Interviewer: The target is a bacterial antibiotic biosynthesis monooxygenase.

Target sequence: MLVNLVFVEVKPDKREEFRFATFANAAESRKESGIARFDVLEEKAEPFRFVLIEVFRDTEAEKKHKETAHYKKWRETVEPMMADDRKSVSCLSIDPPDPEW

Starting antibody, heavy (HC) and light (LC) chains each numbered sequentially: VH: QVQLQESGPGLVKPSETLSLTCTVSGYSIAYDDIWGWIRQPPGKGLEWIGSINGVGLTIYNPSLKTRVTISVDTSKNQFSLKLSSVTAADTAVYYCARELLEIDPDDPSLFKLIYIWGQGTMVTVSS VL: QSALTQPPSASGSPGQSVTISCTGTSSDVRLLNDISWYQQHPGKAPKLMIYEVSKRPSGVPDRFSGSKSGNTASLTVSGLQAEDEADYYCSSDSGFTYYVFGGGTKLTVL

Modelled complex:
């Protein structure tokens, strides 16, 4: 599995808007056959900081995700809400085995 | 089929809290559903009040945000509206609604569309 | 003041075409990406007629059409019929967040 960890810091006055929009994008993303998981987390101590865990079955699935209307709308909507550029770490799964993701 | 029915007091005194419930029938509220409240003063246009999803995340009209609370109770298959500190300007027909991100799963759209409306309930703010 | 501006009234004769405009203000250009149109008869809840600028839900006649050019969306009602006499609202979803309605247009069939 291809696993992206996406770190987002949001302007404090945009937290609720970011949560609502990102929940909607995650729900649509989970309908994509190439996505095994799409998790939205907020940091416990600093709840204007978020972590997205995006699990793609392969690199083609990630490419298709970025071509979707819901991803493009999400990106355009949430970019002005960010206090800093988002950061990502691209990973390959080791455990659990692929059928268990 | 999905049906929405507003319920609550039709008369509210100024400075008090307007409280309405929307009962959903023919469908169980799912975690990723979006539900909304819209109002229409007599002879005037539609105003979106706010929306809630099935896990309770809310977004409100900025003009009303300080006075509005929307909540969801999935065990009762209901969502609700509270509007505090009401005045005569809050007299309106209040609609609950189901909002969709897509109408056709073969042609998914990605917007909140107000697809299913309740019948509306008149709330009058008067002494 | 709504961020979407509509004329307060429009009129046409039976069988004619009428176009109702919906113009966005310059403050949020995203409002024009996802225009919907609602029809409301007196004493009734609104009904969705057009979504995504030009798409019709099942059961809406094809004489209702939508378009967009520049900062203006348009609803066209062709083959005008008496039952088309109603109020029409444009609306927009601002990036999965805010929802806004235009002020409404009363369509009269002469």
């Amino acid at each position: 599995m291809l696993v992206n960890l996406v770190f987002v810091e949001v302007k404090p006055d945009k937290r609720e808007e970011f949560r609502f929009a990102t929940f909607a994008n995650a729900a649509e993303s989970r309908k994509e056959s190439g996505i095994a998981r799409f998790d939205v987390l907020e940091e416990k101590a600093e709840p204007f900081r978020f972590v997205l865990i995006e699990v793609f079955r392969d690199t083609e699935a990630e490419k298709k995700h970025k071509e979707t209307a819901h991803y493009k709308k999400w990106r355009e909507t949430v970019e002005p809400m960010m206090a800093d550029d988002r950061k990502s770490v691209s990973c390959l799964s080791i455990d659990p085995p692929d059928p268990e993701w | 089929q999905v049906q929405l029915q507003e319920s609550g007091p039709g008369l509210v005194k100024p400075s008090e809290t307007l409280s309405l419930t929307c009962t959903v029938s023919g469908y169980s509220i799912a975690y990723d559903d979006i539900w909304g409240w819209i109002r229409q003063p007599p002879g005037k246009g539609l105003e979106w009040i706010g929306s809630i999803n099935g896990v309770g995340l809310t977004i409100y009209n900025p003009s009303l945000k300080t006075r509005v609370t929307i909540s969801v109770d999935t065990s009762k298959n209901q969502f609700s509206l509270k509007l505090s500190s009401v005045t005569a300007a809050d007299t309106a027909v209040y609609y609950c609604a189901r909002e969709l991100l897509e109408i056709d799963p073969d042609d998914p759209s990605l917007f909140k569309l107000i697809y299913i409306w309740g019948q509306g309930t008149m709330v009058t703010v008067s002494s | 003041q709504s961020a979407l501006t509509q004329p307060p009234s429009a009129s046409g004769s039976p069988g004619q075409s009428v176009t109702i405009s919906c113009t966005g203000t310059s403050s949020d250009v995203r409002l024009l990406n996802d225009i919907s149109w609602y029809q409301q008869h007196p004493g009734k809840a609104p009904k969705l007629m057009i979504y995504e600028v030009s798409k019709r839900p099942s059961g809406v006649p094809d004489r209702f059409s939508g378009s967009k050019s520049g900062n203006t969306a348009s609803l066209t009602v062709s083959g005008l019929q008496a039952e088309d006499e109603a109020d029409y609202y444009c609306s927009s979803d601002s990036g999965f967040t805010y929802y806004v309605f235009g002020g409404g247009t009363k369509l009269t069939v002469l």

Designer: All structures and binding effects here are computed predictions, not measurements.

Interviewer: What would you expect HC Asn53 to Asp with LC Tyr98 to Gly to do to binding?

Designer: Probably weaken it greatly. Originally, HC Asn53 rests against target Phe23 and LC Tyr98 hydrogen-bonds to target Glu17. The variant has no reliable pose, so either mutation could be responsible.

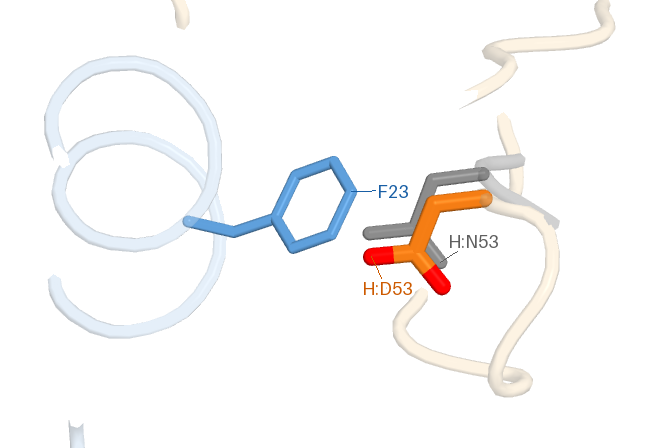
HC Asn53 to Asp beside target Phe23, with old side chains gray, new ones orange and target residues blue. The close-ups each come from a single predicted structure, whose polar contacts are dashed; some don't hold up in repeat predictions, and the text doesn't count them.

Interviewer: What would you anticipate from HC Tyr31 to Met and HC Phe111 to Asp?

Designer: A predicted decline. HC Tyr31 lies against target Phe23 and hydrogen-bonds to target Arg30, whereas methionine only grazes the ring and loses the bond. HC 111 also gives up a faint contact with target Lys73.

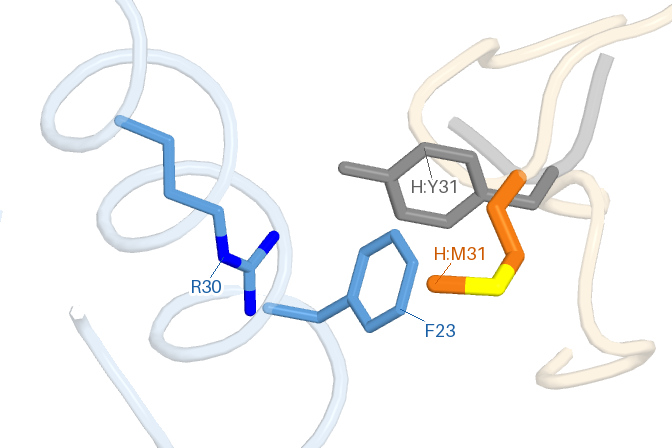
HC Tyr31 to Met, with target Phe23 and Arg30.

Interviewer: Would HC Thr58 to Ser, Ile59 to Val and Phe111 to Ser, plus LC Ser94 to Lys, be expected to raise or lower binding?

Designer: They are predicted to raise it, and this becomes the template. The smaller HC side chains keep their contacts, while LC Lys94 brushes target Thr77. HC Ser51 now meets target Phe20 and HC Lys65 forms a salt bridge with target Glu17, perhaps through closer seating.

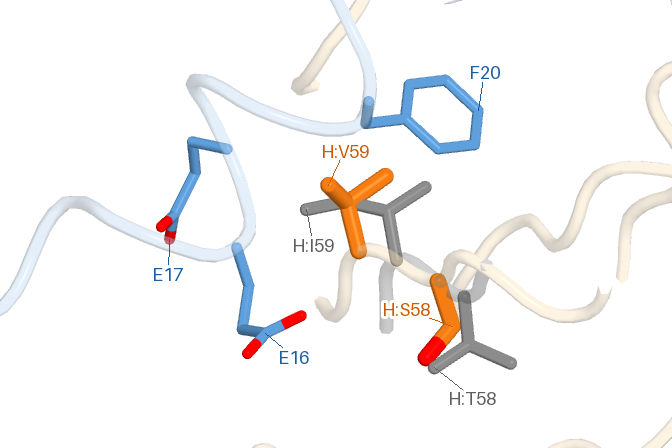
HC Ile59 to Val and Thr58 to Ser, with target Glu16, Glu17 and Phe20.

Interviewer: What do HC Tyr31 to His and Ile52 to Leu do to the complex?

Designer: They are predicted to weaken it. Histidine keeps the contact with target Phe23 but loses the hydrogen bond to target Arg30, the likelier cause, since HC 52 only skims target Phe20 either way.

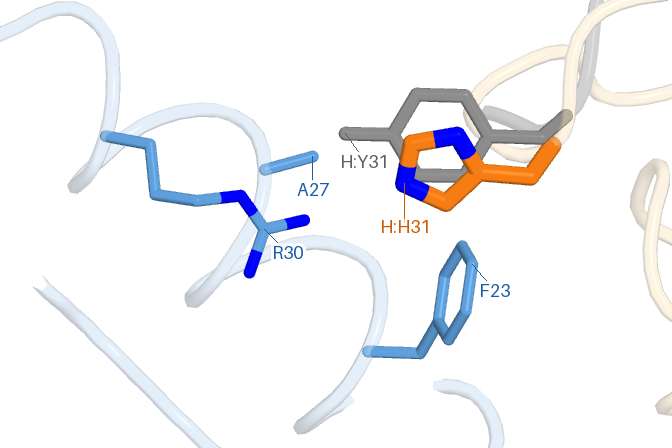
HC Tyr31 to His, with target Phe23, Ala27 and Arg30.

Interviewer: What do you expect from LC Asp34 to Pro and Asp93 to Gln?

Designer: Weaker predicted binding. Both aspartates form salt bridges with target Lys73, and neither neutral replacement holds a contact. That lysine seems to want an acidic partner.

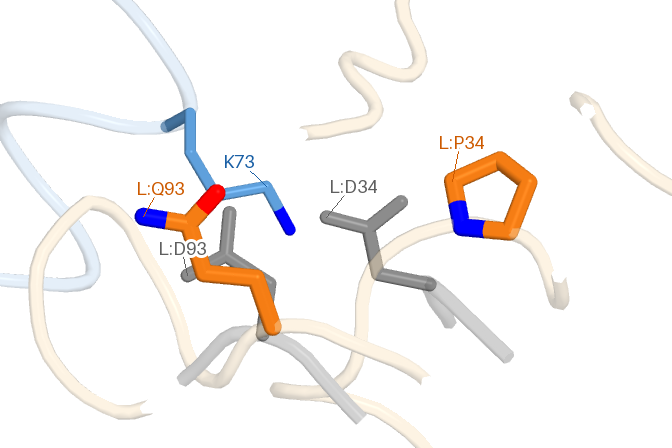
LC Asp93 to Gln and Asp34 to Pro, with target Lys73.

Interviewer: And if you tried HC Leu110 to Trp with LC Thr97 to Lys?

Designer: I would anticipate a decline. Tryptophan touches more of the target but loses a backbone hydrogen bond to its Lys73. LC Lys97 brings positive charge near target Lys14, and target Glu17 loses its bonds to HC Lys65 and LC Tyr98.

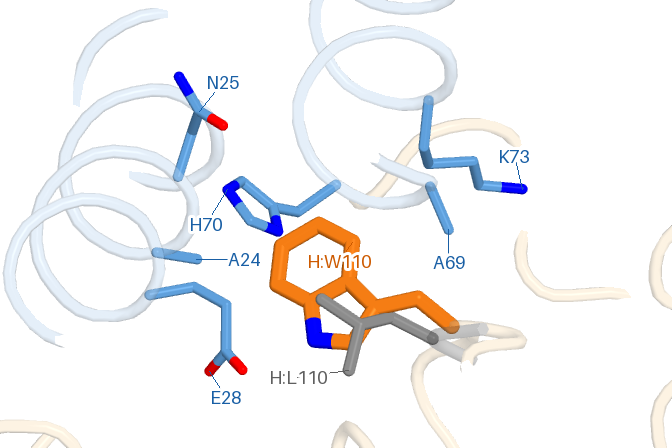
HC Leu110 to Trp, with target Ala24, Glu28, Ala69, His70 and Lys73.

Interviewer: Against the template, would HC Ile114 to Ser and LC Gly95 to Leu be predicted to raise or lower binding?

Designer: Most likely raise it, so both carry forward. Where glycine hardly reaches the target, leucine nestles against its Ala21, Lys73 and Trp74. That nonpolar packing plausibly outweighs the lost LC Asp93 salt bridge, though HC 114, away from the target, may help indirectly.

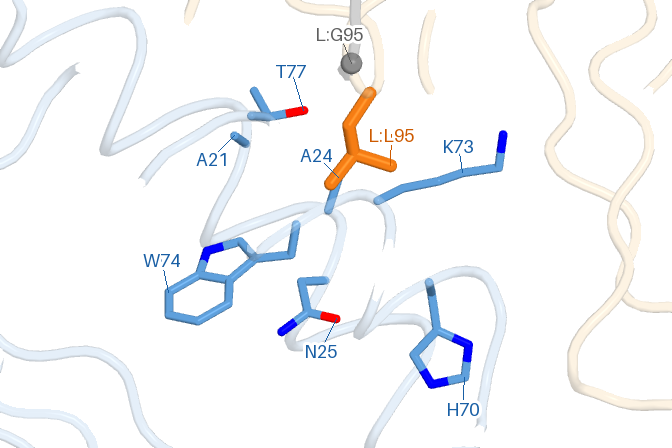
LC Gly95 to Leu, with target residues including Ala21, Lys73 and Trp74.

Interviewer: What do HC Tyr31 to Phe, Asp32 to Ile, Val55 to Pro and Leu57 to Lys do?

Designer: They sharply weaken the modelled complex, leaving no dependable pose. In the template, HC 31, 55 and 57 all contact target Phe23, and HC 32 touches target Ala27. Disturbing this patch so widely may be too much.

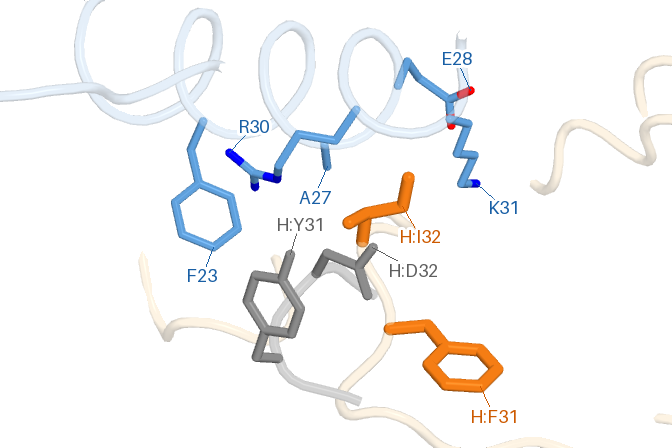
HC Asp32 to Ile and Tyr31 to Phe, laid onto the earlier pose, with target Phe23, Ala27, Glu28, Arg30 and Lys31.

Interviewer: What would you expect of LC Lys94 to Thr and Thr97 to Arg?

Designer: A weaker hold is predicted. LC 94 lets go of target Thr77, and LC 97 leaves target Phe20 and Ala21, a nonpolar spot that may not suit a long, charged side chain.

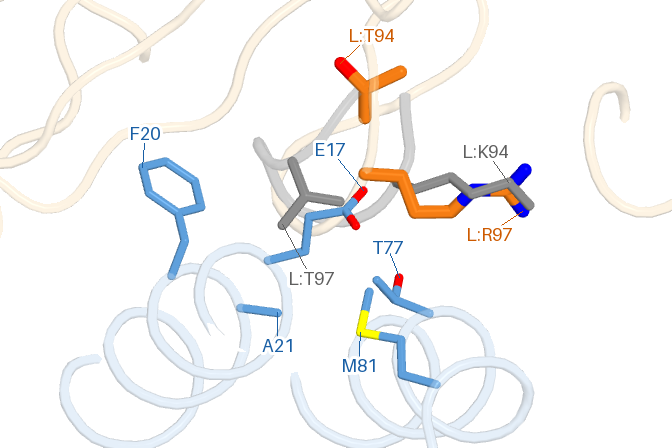
LC Thr97 to Arg and Lys94 to Thr, with target residues including Phe20, Ala21 and Thr77.

Interviewer: What outcome do you anticipate for HC Val59 to Leu with LC Arg30 to Trp?

Designer: A computed decline. Leucine keeps valine's partners, but HC Asn53 and Leu57 lose target Phe20, possibly through crowding. Tryptophan also drops the arginine's contact with target Glu76.

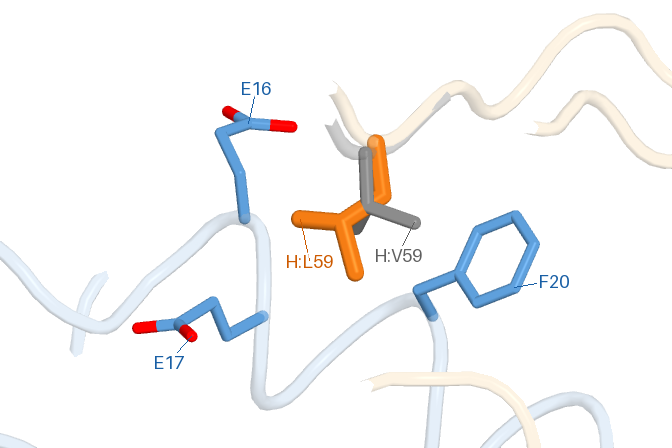
HC Val59 to Leu, with target Glu16, Glu17 and Phe20.

Interviewer: Would HC Leu57 to Phe and Ser111 to Leu be expected to raise binding or lower it?

Designer: Lower it, most likely. HC Leu111 gains packing on target Ala69, His70 and Lys73, but HC 57 loses target Phe20, and LC Glu52 loses its salt bridge to target Lys73. Extra bulk may displace more useful contacts.

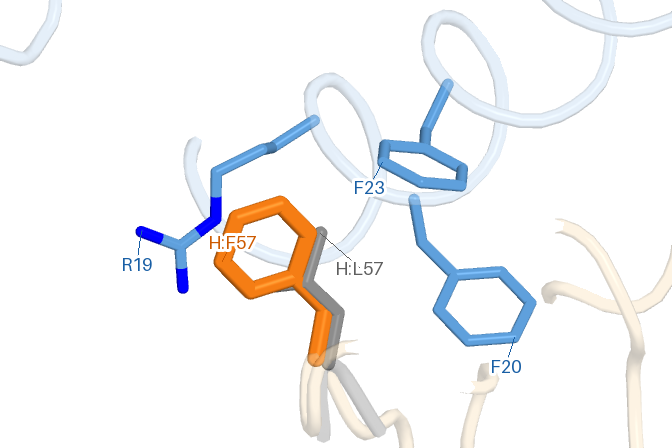
HC Leu57 to Phe, with target Arg19, Phe20 and Phe23.

Interviewer: What do HC Tyr31 to Asp and Pro108 to Val, with LC Asp34 to Trp and Glu52 to Gln, do to the complex?

Designer: They weaken it greatly in the prediction. Both LC mutations remove salt bridges to target Lys73, and new tryptophan contacts and a restored LC Asp93 bridge apparently cannot compensate. HC 31 loses target Arg30 and most of its Phe23 contact, while HC 108 loses a backbone bond to target Ala69.

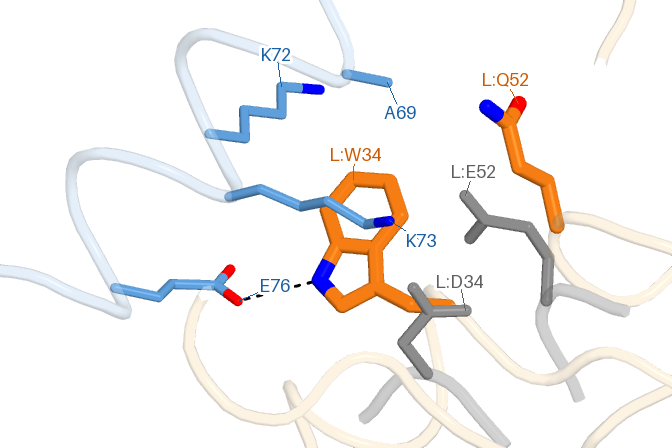
LC Asp34 to Trp and Glu52 to Gln, with target Ala69, Lys72, Lys73 and Glu76.

Interviewer: What would you expect from HC Trp35 to Phe and Leu100 to Val, with LC Thr97 to Ile and Tyr99 to Leu?

Designer: Stronger predicted binding, and this is the new template. Only LC 97 touches the target, keeping its Phe20 and Ala21 and adding Glu17. Isoleucine suits that greasy surface, but the others may contribute, and HC Asp32 gains a salt bridge to target Lys31.

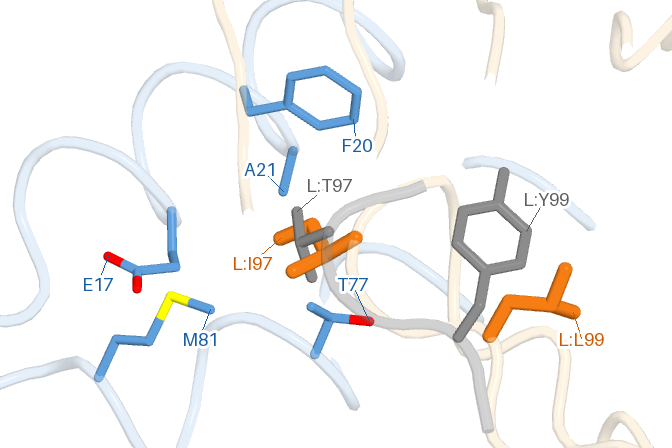
LC Thr97 to Ile and Tyr99 to Leu, with target residues including Glu17, Phe20 and Ala21.

Interviewer: Suppose you tried HC Val55 to Leu and Ser111 to Val, with LC Leu95 to Tyr and Ile97 to Glu?

Designer: I would anticipate a steep decline. LC 95 loses target Trp74, and LC 97 abandons target Phe20 and Ala21 despite gaining a salt bridge to target Lys14. The HC mutations keep or add contacts, so lost LC packing seems the likelier cause.

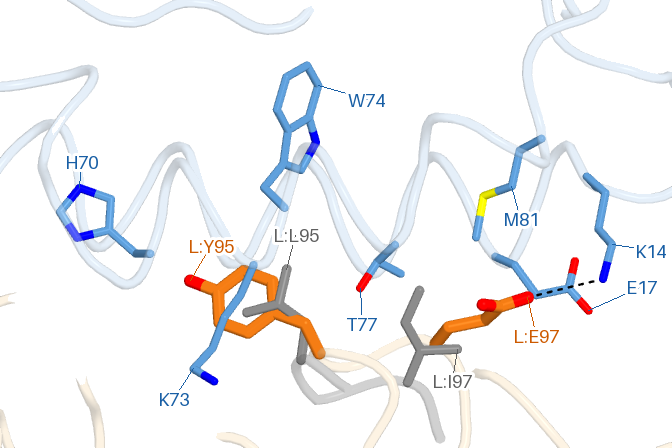
LC Leu95 to Tyr and Ile97 to Glu, with target residues including Lys14, Lys73 and Trp74.

Interviewer: Would HC Asn53 to Tyr with LC Phe96 to His be expected to raise or lower binding?

Designer: Most likely lower it a great deal. Tyrosine extends from target Phe23 to Phe20 and Ala24, and histidine contacts target Phe20 more fully. Yet HC Asp32 loses target Ala27 and Lys31, suggesting a displaced loop.

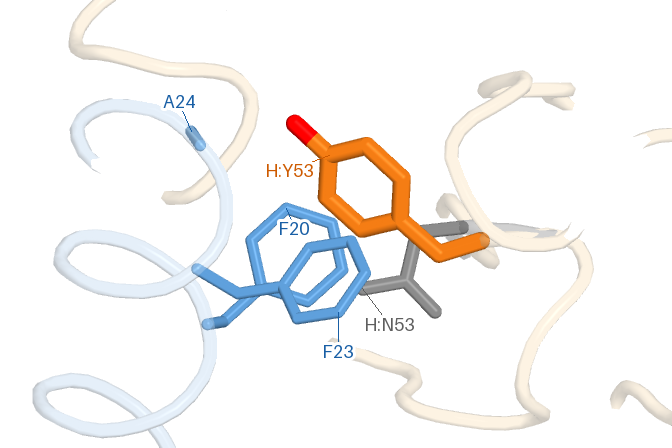
HC Asn53 to Tyr, with target Phe20, Phe23 and Ala24.

Interviewer: What do HC Asn53 to Trp and Pro105 to Ser do to the complex?

Designer: They weaken it severely in the model. Serine preserves the backbone bonds to target Ser33. Tryptophan spreads out as tyrosine does, even bonding to target Phe20's backbone, and HC Asp32 loses the same partners. The repetition suggests large rings fit poorly here.

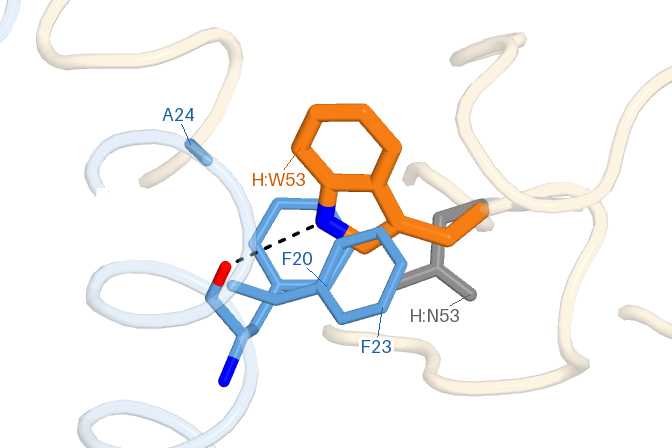
HC Asn53 to Trp, with target Phe20, Phe23 and Ala24.

Interviewer: What would you expect HC Ser51 to Asp and Asp106 to Pro to do?

Designer: They are predicted to weaken binding greatly. Proline loses the hydrogen bonds to target Ser33 and Lys64, and neighbouring HC Ile103 and Pro105 lose contacts too, suggesting a reshaped loop. HC Asp51 still touches target Phe20, an unfriendly setting for charge.

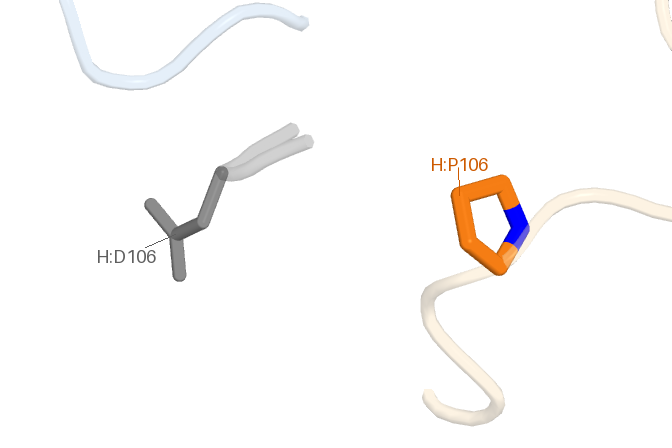
HC Asp106 to Pro, with the old binder laid onto the new pose and no target residue near enough to draw.

Interviewer: Which design is best overall?

Designer: The template from round thirteen, which includes the mutations of rounds three and seven. It has a confident modelled interface and is predicted to bind far better than the start.

Its sequence: VH: QVQLQESGPGLVKPSETLSLTCTVSGYSIAYDDIFGWIRQPPGKGLEWIGSINGVGLSVYNPSLKTRVTISVDTSKNQFSLKLSSVTAADTAVYYCAREVLEIDPDDPSLSKLSYIWGQGTMVTVSS VL: QSALTQPPSASGSPGQSVTISCTGTSSDVRLLNDISWYQQHPGKAPKLMIYEVSKRPSGVPDRFSGSKSGNTASLTVSGLQAEDEADYYCSSDKLFIYLVFGGGTKLTVL

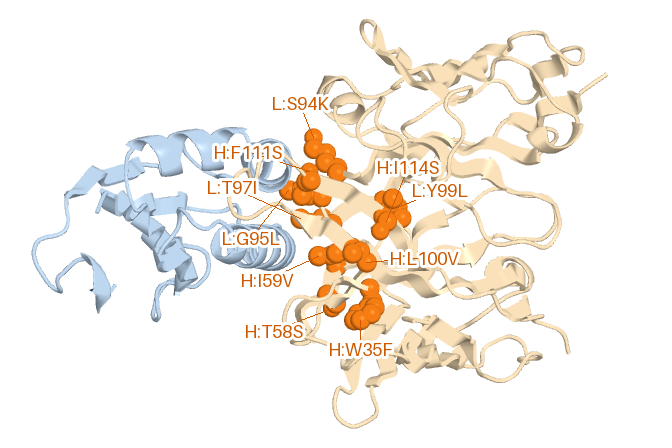
The final complex, target pale blue and binder pale orange, with side chains that differ from the start as orange spheres.

Interviewer: What does this target want from a binder?

Designer: The predictions favor modestly sized side chains around its helical Phe20 and Phe23: HC Ser51, Asn53, Val55, Leu57 and Val59. They also favor aliphatic packing from LC Ile97 at target Phe20 and Ala21, and LC Leu95 at target Trp74.

Polar anchors complete the modelled interface: HC Tyr31 for target Arg30, HC Asp106 for target Ser33 and Lys64, and acidic LC Asp34 and Glu52 for target Lys73.

Although mutations always come in groups, the predictions argue against replacing those anchors, putting charge at LC 97 or placing large rings at HC 53. Added contact area alone is not enough.